# Fitting a minibinder to thioredoxin reductase

A site that mixes exposed hydrophobic side chains with acidic ones poses an awkward problem: a binder must cover the greasy surface without burying charges unpaired. Here the target was a thioredoxin reductase from Bacillota, and the binder had 69 residues.

Target sequence: MTQYDVIIVGGGPAGYTAALYCARAALSTLVLEAMAPGGQMGTTDQIDNYPGFADGVNGFELAMNMQKQAERFGAESTFAQVSSMELTEPEKKIHTEDGNTFTSRAVILALGASPRELGLPEERALRGRGVSYCATCDGMFYKGKTVVVVGGGDTAAADTVFLSKICQKIYLVHRRDTLRASKAYLKPLEACENVEFVWDTVVEEILADSSVTGVRVKNKKTGESREISCDGVFIAVGNVPNTALIAESIKLTSNGYVDAGETTETNLPGVFAAGDVRQKVLRQVVTAVSDGAVASHMAEEYLNRIE

Starting binder: MTEEERKKKRAEMLIEMVEKLLKQGFSTKDLKRIYRYLERMEKTGNYHKKKIKKAIKMVKEEIIKREKQ

In silico complex, binder last:
């Protein structure tokens, strides 16, 4: 029904940067965002590592400014939940849950990545009620309380050190007997007096009444189960690229990221992938912004070739 | 700009976002997703208290209205 030169799926820093560049190139441009401008960035309180802001910047504020900047040059944005995409033909079709269909000649996938869940029955229902994926966002709500951190990489180690300065007691639950975290993270972690390591152990159940009251854990080597009383569970087991809707048409790496290099080109003509959704070495606001600019350039060149 | 002025600016941006969302006629399911998003933002303390509560109320009232139909 409505046709654009470029549809951008996702309103994070990659998406709105692509929109800005496409709009300035006089391409009719639509951004589809399921939640709020900025995606994951829009929920971050303080960004200290995006250059140009000497005192840092609030993530939601930055996201809204990026949206407004793109719209000033003619990009359109719409809140819509994408239900499916038809990307293999020259005319690209994006279907939304409200029954709308949007079409374009090019698509930029800026789908991002989400925190990996443990996959437990009440996990999603308890998000915001004791289950968290962001220690720096939520840690202050657990001042003087007991928390569990699940994971064994750099993030789990850093989160544990951060929470050790706030919480009364931290249990670091890890499925092996050694952490994957680098030495830079391990030394501060070892100095924490209020951290208990729970090795060779997985979380089987999150216990709650109206909010988290503890976890049931199982030692993988002995098979023994026990309960750990806690007020919160911080899950730090990595990220999952948001590629479920495109997995059958877009080539993905073994880890589920879009197999697209620095040009952002996917295996499909006219389809590009920018930001955290693609395989890349570093996932930061600045690298997502860079991807968005590159994707817009490549989309413009593609459109010129097929005219 | 003071921290209080920044909190007001951010909360005004949230109200603008909600107004745009409500004009677009989002599904009740989508409105519930936005409601949860706003509740997380309120918990951060980074938004002017009265203004973010207004944004939350706007979405909640529309959800309630639709569930009565």
């Amino acid at each position: 029904m409505t046709q654009y030169d470029v549809i951008i799926v996702g309103g994070g820093p990659a998406g709105y940067t692509a929109a800005l560049y496409c709009a300035r190139a006089a391409l009719s441009t639509l951004v589809l965002e399921a939640m709020a401008p900025g995606g994951q960035m829009g929920t971050t309180d303080q960004i200290d590592n995006y250059p140009g802001f000497a005192d840092g910047v609030n993530g939601f504020e930055l996201a809204m400014n990026m949206q407004k900047q793109a719209e000033r040059f003619g990009a359109e944005s719409t809140f819509a939940q994408v239900s499916s995409m038809e990307l293999t033909e020259p005319e690209k079709k994006i279907h939304t849950e409200d029954g709308n269909t949007f079409t374009s000649r090019a698509v930029i996938l800026a789908l991002g990545a989400s925190p990996r869940e443990l996959g437990l029955p009440e996990e999603r229902a308890l998000r915001g009620r004791g289950v968290s994926y962001c220690a720096t966002c939520d840690g202050m709500f657990y001042k003087g309380k007991t928390v569990v951190v699940v994971g064994g990489g750099d993030t789990a180690a850093a989160d544990t050190v951060f929470l050790s300065k706030i919480c009364q007691k931290i249990y670091l639950v890890h499925r092996r007997d050694t952490l994957r975290a680098s030495k830079a993270y391990l030394k501060p972690l070892e100095a924490c007096e209020n951290v208990e390591f729970v090795w060779d152990t997985v979380v089987e159940e999150i216990l709650a009444d109206s909010s988290v009251t503890g976890v049931r854990v199982k030692n993988k080597k002995t098979g023994e189960s026990r309960e750990i009383s806690c007020d919160g569970v911080f899950i730090a087991v990595g990220n999952v690229p948001n590629t479920a809707l495109i997995a059958e048409s877009i080539k993905l790496t073994s880890n589920g990221y879009v197999d697209a290099g620095e040009t952002t080109e996917t295996n499909l003509p006219g389809v590009f992938a920018a930001g955290d959704v693609r395989q890349k070495v570093l996932r930061q606001v600045v690298t997502a912004v860079s991807d968005g600019a590159v994707a817009s350039h490549m989309a413009e060149e593609y459109l010129n070739r097929i005219e | 700009m003071t921290e209080e002025e920044r909190k007001k600016k951010r909360a005004e941006m949230l109200i603008e976002m909600v107004e745009k969302l409500l004009k677009q006629g989002f599904s009740t399911k989508d409105l519930k997703r936005i409601y949860r998003y706003l509740e997380r933002m309120e918990k951060t303390g980074n938004y002017h208290k009265k203004k973010i509560k207004k944004a939350i109320k706007m979405v909640k009232e529309e959800i309630i209205k639709r569930e009565k139909q």

Every structure and binding verdict below came from computation, not measurement.

Initially, the binder's first helix lay against target Phe60, Glu61 and Met64 and reached Phe79 on a strand. Its second helix met loop residues including Met35, Thr43 and Glu97. Each mutant was made from, and compared with, the best design so far, called the incumbent. All edits were to the binder.

## R10K, F26R and N46D

R10K, F26R and N46D gave a poorer predicted binder, with no reliable pose. Binder Arg10 had formed a salt bridge with target Glu61, Phe26 had rested on Phe79, and Asn46 had hydrogen-bonded to Asp45. Putting a charge against an aromatic ring, or an acid beside an acid, could each have hurt.

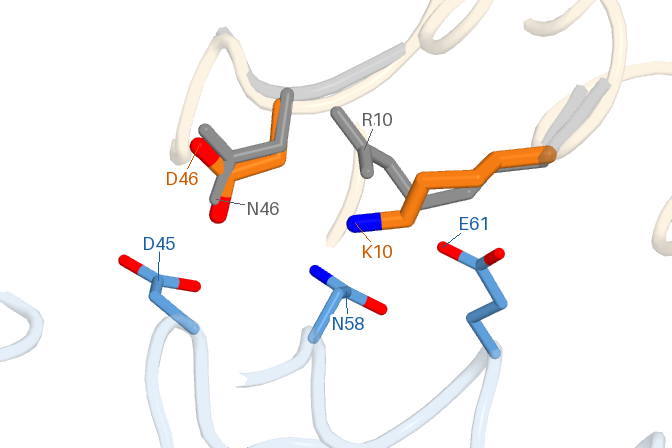
R10K and N46D overlaid on the earlier pose near target Asp45, Asn58 and Glu61, with old side chains gray, new ones orange and target residues blue. The close-ups each come from a single predicted structure, whose polar contacts are dashed; the description keeps to bonds found in a majority of the models.

## K9H, L14W and Y37T

The mutant carrying K9H, L14W and Y37T was a poorer predicted binder and could not be placed confidently. Binder Lys9 had paired with target Glu61, Leu14 had touched Phe60, and Tyr37 had covered Ala36 and Thr43 while hydrogen-bonding to the Gly42 backbone. Tryptophan may have crowded the interface, and threonine probably lacked tyrosine's reach.

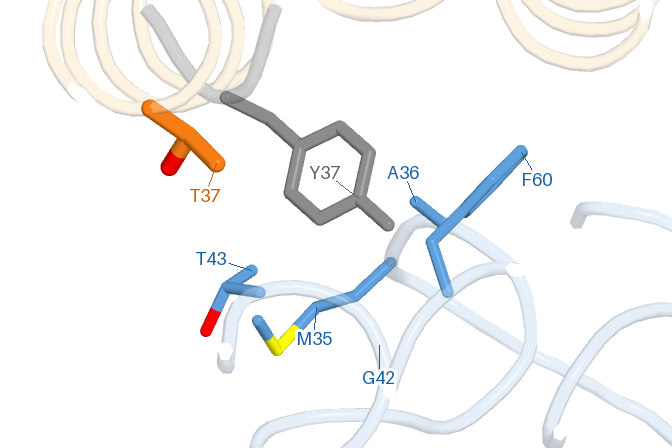
Y37T beside target Met35, Ala36, Gly42, Thr43 and Phe60.

## K20G, D30S and R40K

With K20G, D30S and R40K came a far poorer predicted binder, lacking a dependable pose. Glycine removed binder Lys20's links to target Glu71 and Ser77 and may have weakened the helix. Any relief from moving binder Asp30's charge away from Glu97 was evidently insufficient. Arg40 had only grazed target Thr43.

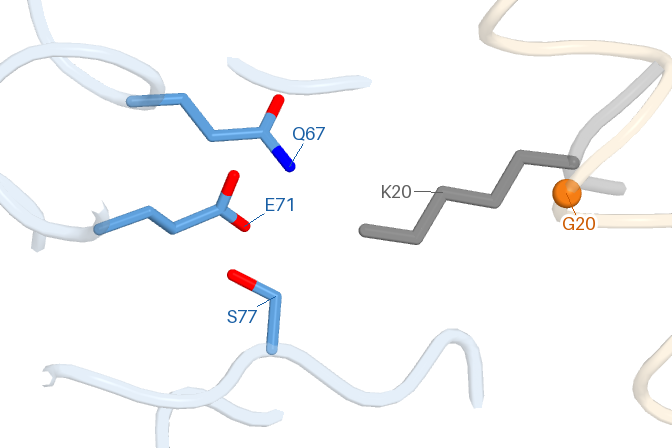
K20G with target Gln67, Glu71 and Ser77.

## S27I, K43A and Y47F

S27I, K43A and Y47F made a better predicted binder, and all were carried forward. In a binder loop, Ser27 had made no lasting contact, whereas Ile27 lay against target Glu97 and Asp98. Ala43 gave up lysine's hydrogen bond to the target's Gly128 backbone, while Phe47 stayed on Phe60. Binder Lys29 also gained a salt bridge to Glu97, and Met17 reached Met64. Added packing plausibly helped, though no single edit could be credited.

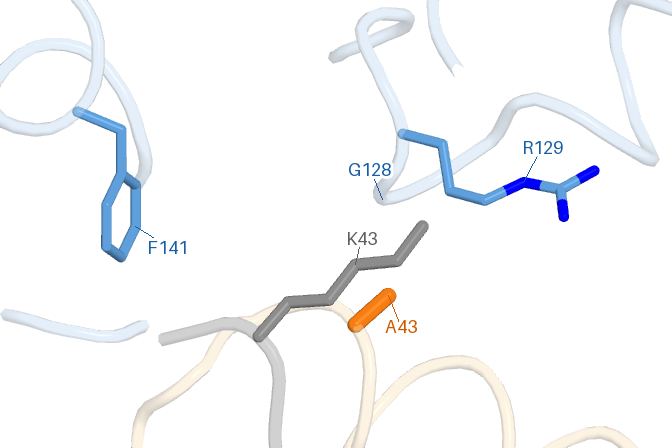
K43A near target Gly128, Arg129 and Phe141.

## Q24L, R33I and N46Y

Combining Q24L, R33I and N46Y produced a far poorer predicted binder whose placement was uncertain. Binder Gln24 had hydrogen-bonded to the target's Phe79 backbone, and Arg33 had paired with Glu97; aliphatic side chains can do neither. Tyrosine may also have fitted badly where Asn46 had met target Asp45.

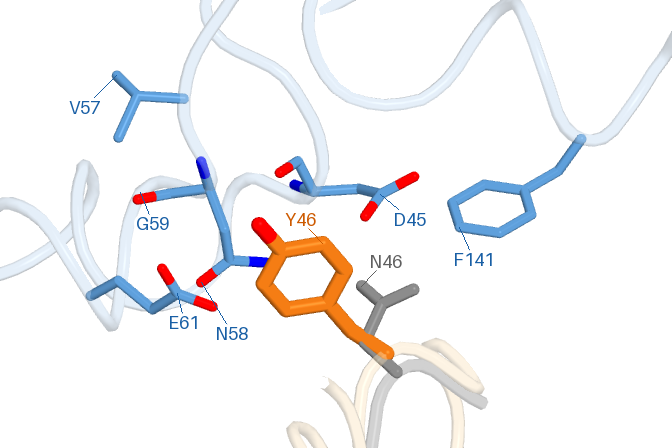
N46Y superimposed on the earlier pose, around target Asp45, Asn58 and Phe141.

## M17L, L21I and R40T

M17L, L21I and R40T left an essentially equivalent predicted binder, so the incumbent stayed. Binder Leu17 kept target Met64 and exchanged Ala36 for Pro37 and Phe79. Ile21 touched Phe79 as leucine had, and position 40 remained marginal. These hydrophobic contacts apparently tolerated modest changes of shape.

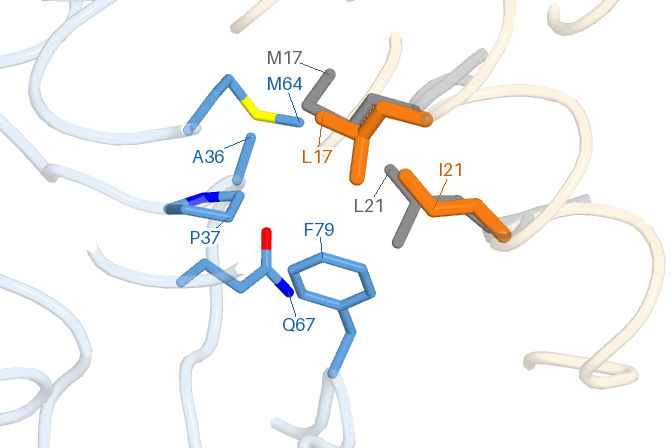
M17L and L21I among target Ala36, Pro37, Met64 and Phe79.

## R6Y

R6Y alone was neither a better nor a poorer predicted binder, and was not kept. Binder Arg6 had brushed target Glu61, while Tyr6 met Met140 and Phe141 in a different pose. The new contacts brought no net gain.

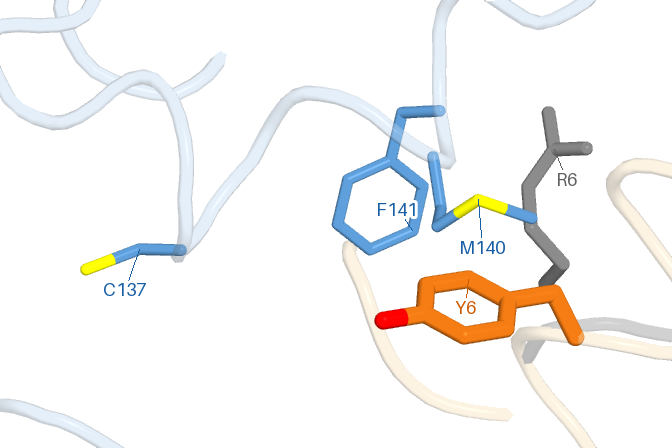
R6Y near target Cys137, Met140 and Phe141, with the old binder laid onto the new pose.

## L14K, L21A and R40Q

A far poorer predicted binder resulted from L14K, L21A and R40Q, and no trustworthy pose emerged. Binder Leu14 and Leu21 had covered target Phe60 and Phe79, respectively. Charging one and shortening the other probably undermined both patches. Arg40 had barely reached the target.

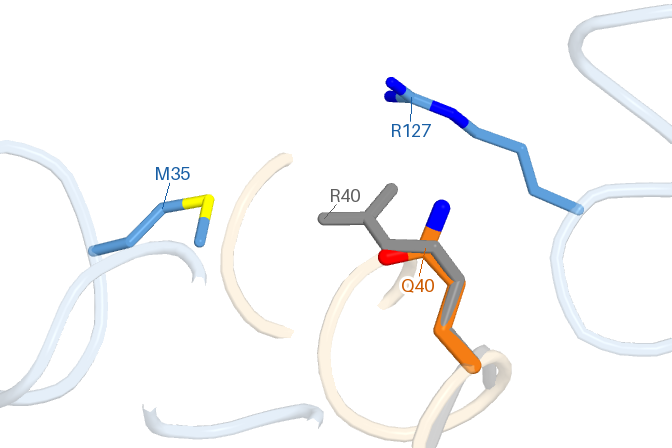
R40Q overlaid on the earlier pose beside target Met35 and Arg127.

## M13Y, R33Y and F47D

M13Y, R33Y and F47D yielded a far poorer predicted binder, again without a credible pose. Binder Met13 had nestled among target Phe60, Glu61 and Met64, where a rigid ring might not fit. Tyr33 could not replace arginine's salt bridge to Glu97, and Asp47 put a charge where phenylalanine had met Phe60.

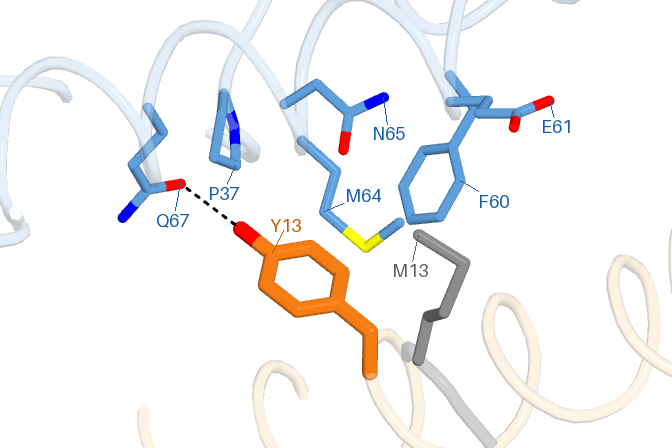
M13Y surrounded by target Pro37, Phe60, Glu61 and Met64.

## Q24Y, I27Y and D30H

The Q24Y, I27Y and D30H mutant was a far poorer predicted binder. Binder Tyr24 traded the hydrogen bond to the target's Phe79 backbone for one to Asp98, and lay on Thr78 and Phe79. Tyr27 and His30 both hydrogen-bonded to target Glu97. However, binder Arg33 lost Gln81 and Glu97, and Met17 lost Met64. The larger side chains may have displaced more useful contacts than they supplied.

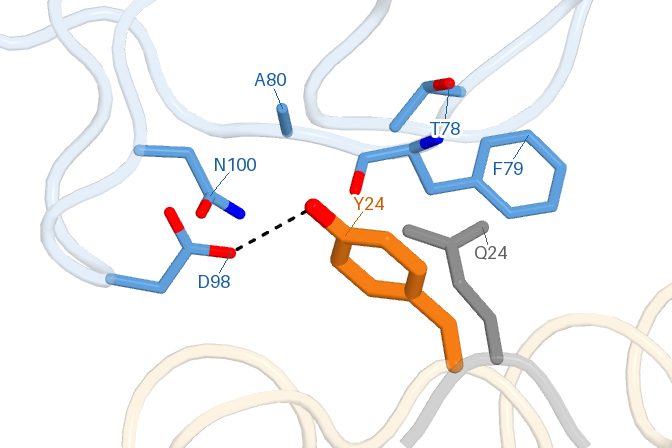
Q24Y next to target Thr78, Phe79 and Asp98.

## N46M

N46M gave a better predicted binder and became the incumbent. Binder Asn46 had hydrogen-bonded to target Asp45; Met46 gave up that bond but packed against both Thr43 and Asp45. Binder Arg10 also gained contact with Phe60. This lone edit suggested that flexible nonpolar packing suited the loop better. Aspartate and tyrosine had been tried here only alongside other edits.

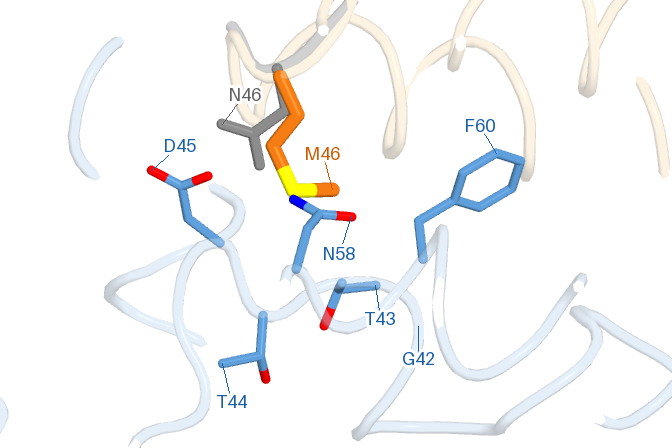
N46M near target Thr43, Asp45 and Phe60, with the old binder superimposed on the new pose.

## E16D, R40M and M41I

Together, E16D, R40M and M41I made a poorer predicted binder. Binder Asp16 lost a faint contact with target Lys68, and Met40 removed a like-charge pairing with Arg127. Met41 had covered target Thr43 and Phe60, but the shorter, branched Ile41 only skimmed Thr43. The pose shifted, separating binder Arg10 from Phe60 and Met17 from Met64, so thinner hydrophobic packing was a likely cause.

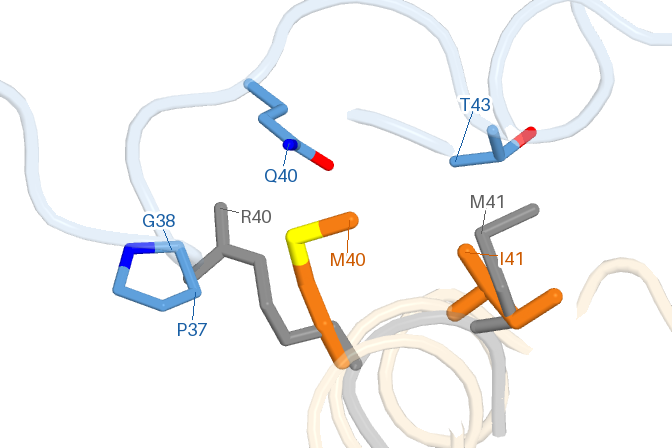
R40M and M41I by target Pro37, Gln40 and Thr43, with the old binder laid onto the new pose.

## K65R

As a predicted binder, K65R was about level with the incumbent, which remained. Neither side chain on the binder's third helix made steady contact with the target.

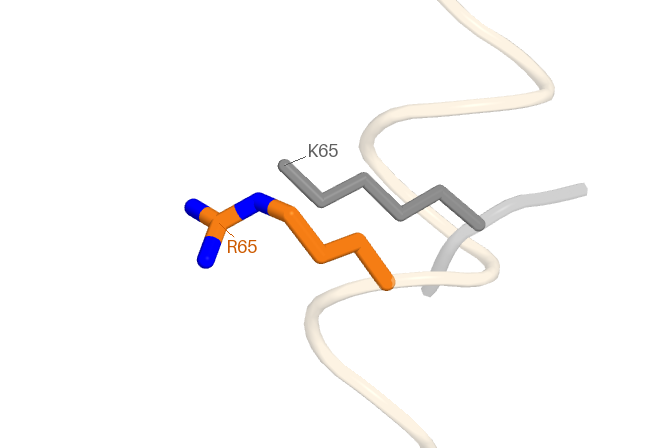
K65R, with no target residue near enough to draw.

## R6N, L14R and I34L

R6N, L14R and I34L led to a far poorer predicted binder with no convincing pose. In the incumbent, Arg6 had paired with target Glu61, and Ile34 had lacked steady contact. Arginine replaced Leu14 against target Phe60, once more putting charge at a hydrophobic contact, although its share of the loss was unresolved.

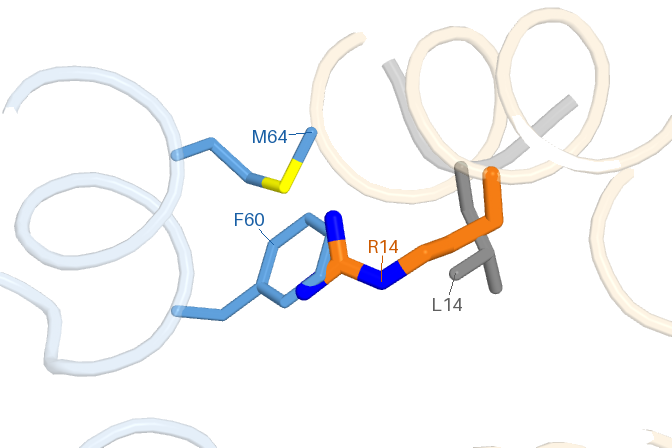
L14R overlaid on the earlier pose against target Phe60 and Met64.

## L21I, F26P and I34Y

L21I, F26P and I34Y produced a far better predicted binder and were kept. Binder Ile21 and Pro26 maintained contact with target Phe79, while Tyr34 spanned Met35 and Phe79, which isoleucine had not steadily reached. Binder Gln24 and Asp30 also closed onto Phe79. Arg33 exchanged its Glu97 salt bridge for a hydrogen bond to the target's Ala34 backbone.

Fuller enclosure of Phe79 probably helped, and proline may have stiffened the loop. L21I had appeared in a neutral mutant, hinting that the other edits mattered more, but neither was isolated.

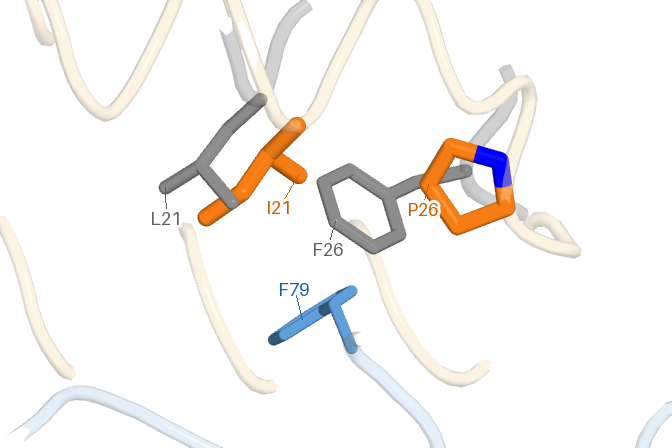
L21I and F26P around target Phe79.

## What this target wanted

That last mutant was the best overall, a far better predicted binder than the start, with a confidently modelled interface. It carried L21I, F26P, S27I, I34Y, K43A, N46M and Y47F.

Final binder: MTEEERKKKRAEMLIEMVEKILKQGPITKDLKRYYRYLERMEATGMFHKKKIKKAIKMVKEEIIKREKQ

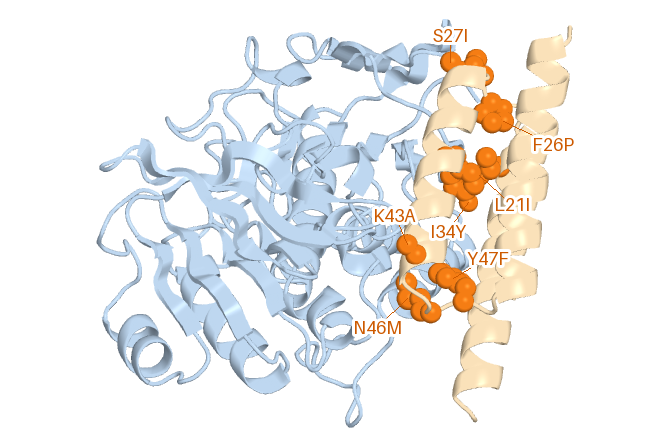
The final complex, with the target pale blue, the binder pale orange and side chains changed from the start as orange spheres.

The predictions favored covering two hydrophobic patches. Around target Phe60 and Met64, that meant aliphatic side chains at binder positions 13, 14 and 17, a long methionine at 41 and an aromatic ring at 47. Around target Phe79 and Met35, it meant compact Ile21 and Pro26 with tyrosines at 34 and 37. Binder Ile27 and Met46 added nonpolar packing on the target's loops.

Polar support came from binder Arg10 and Lys29, paired with target Glu61 and Glu97, and from Gln24 and Arg33, which bonded to target backbone. Though drawn from combined edits, the predictions argued against charge at binder positions 14, 26 and 47, glycine at 20, shorter side chains at 37 and 41, and crowding 24, 27 and 30 with rings.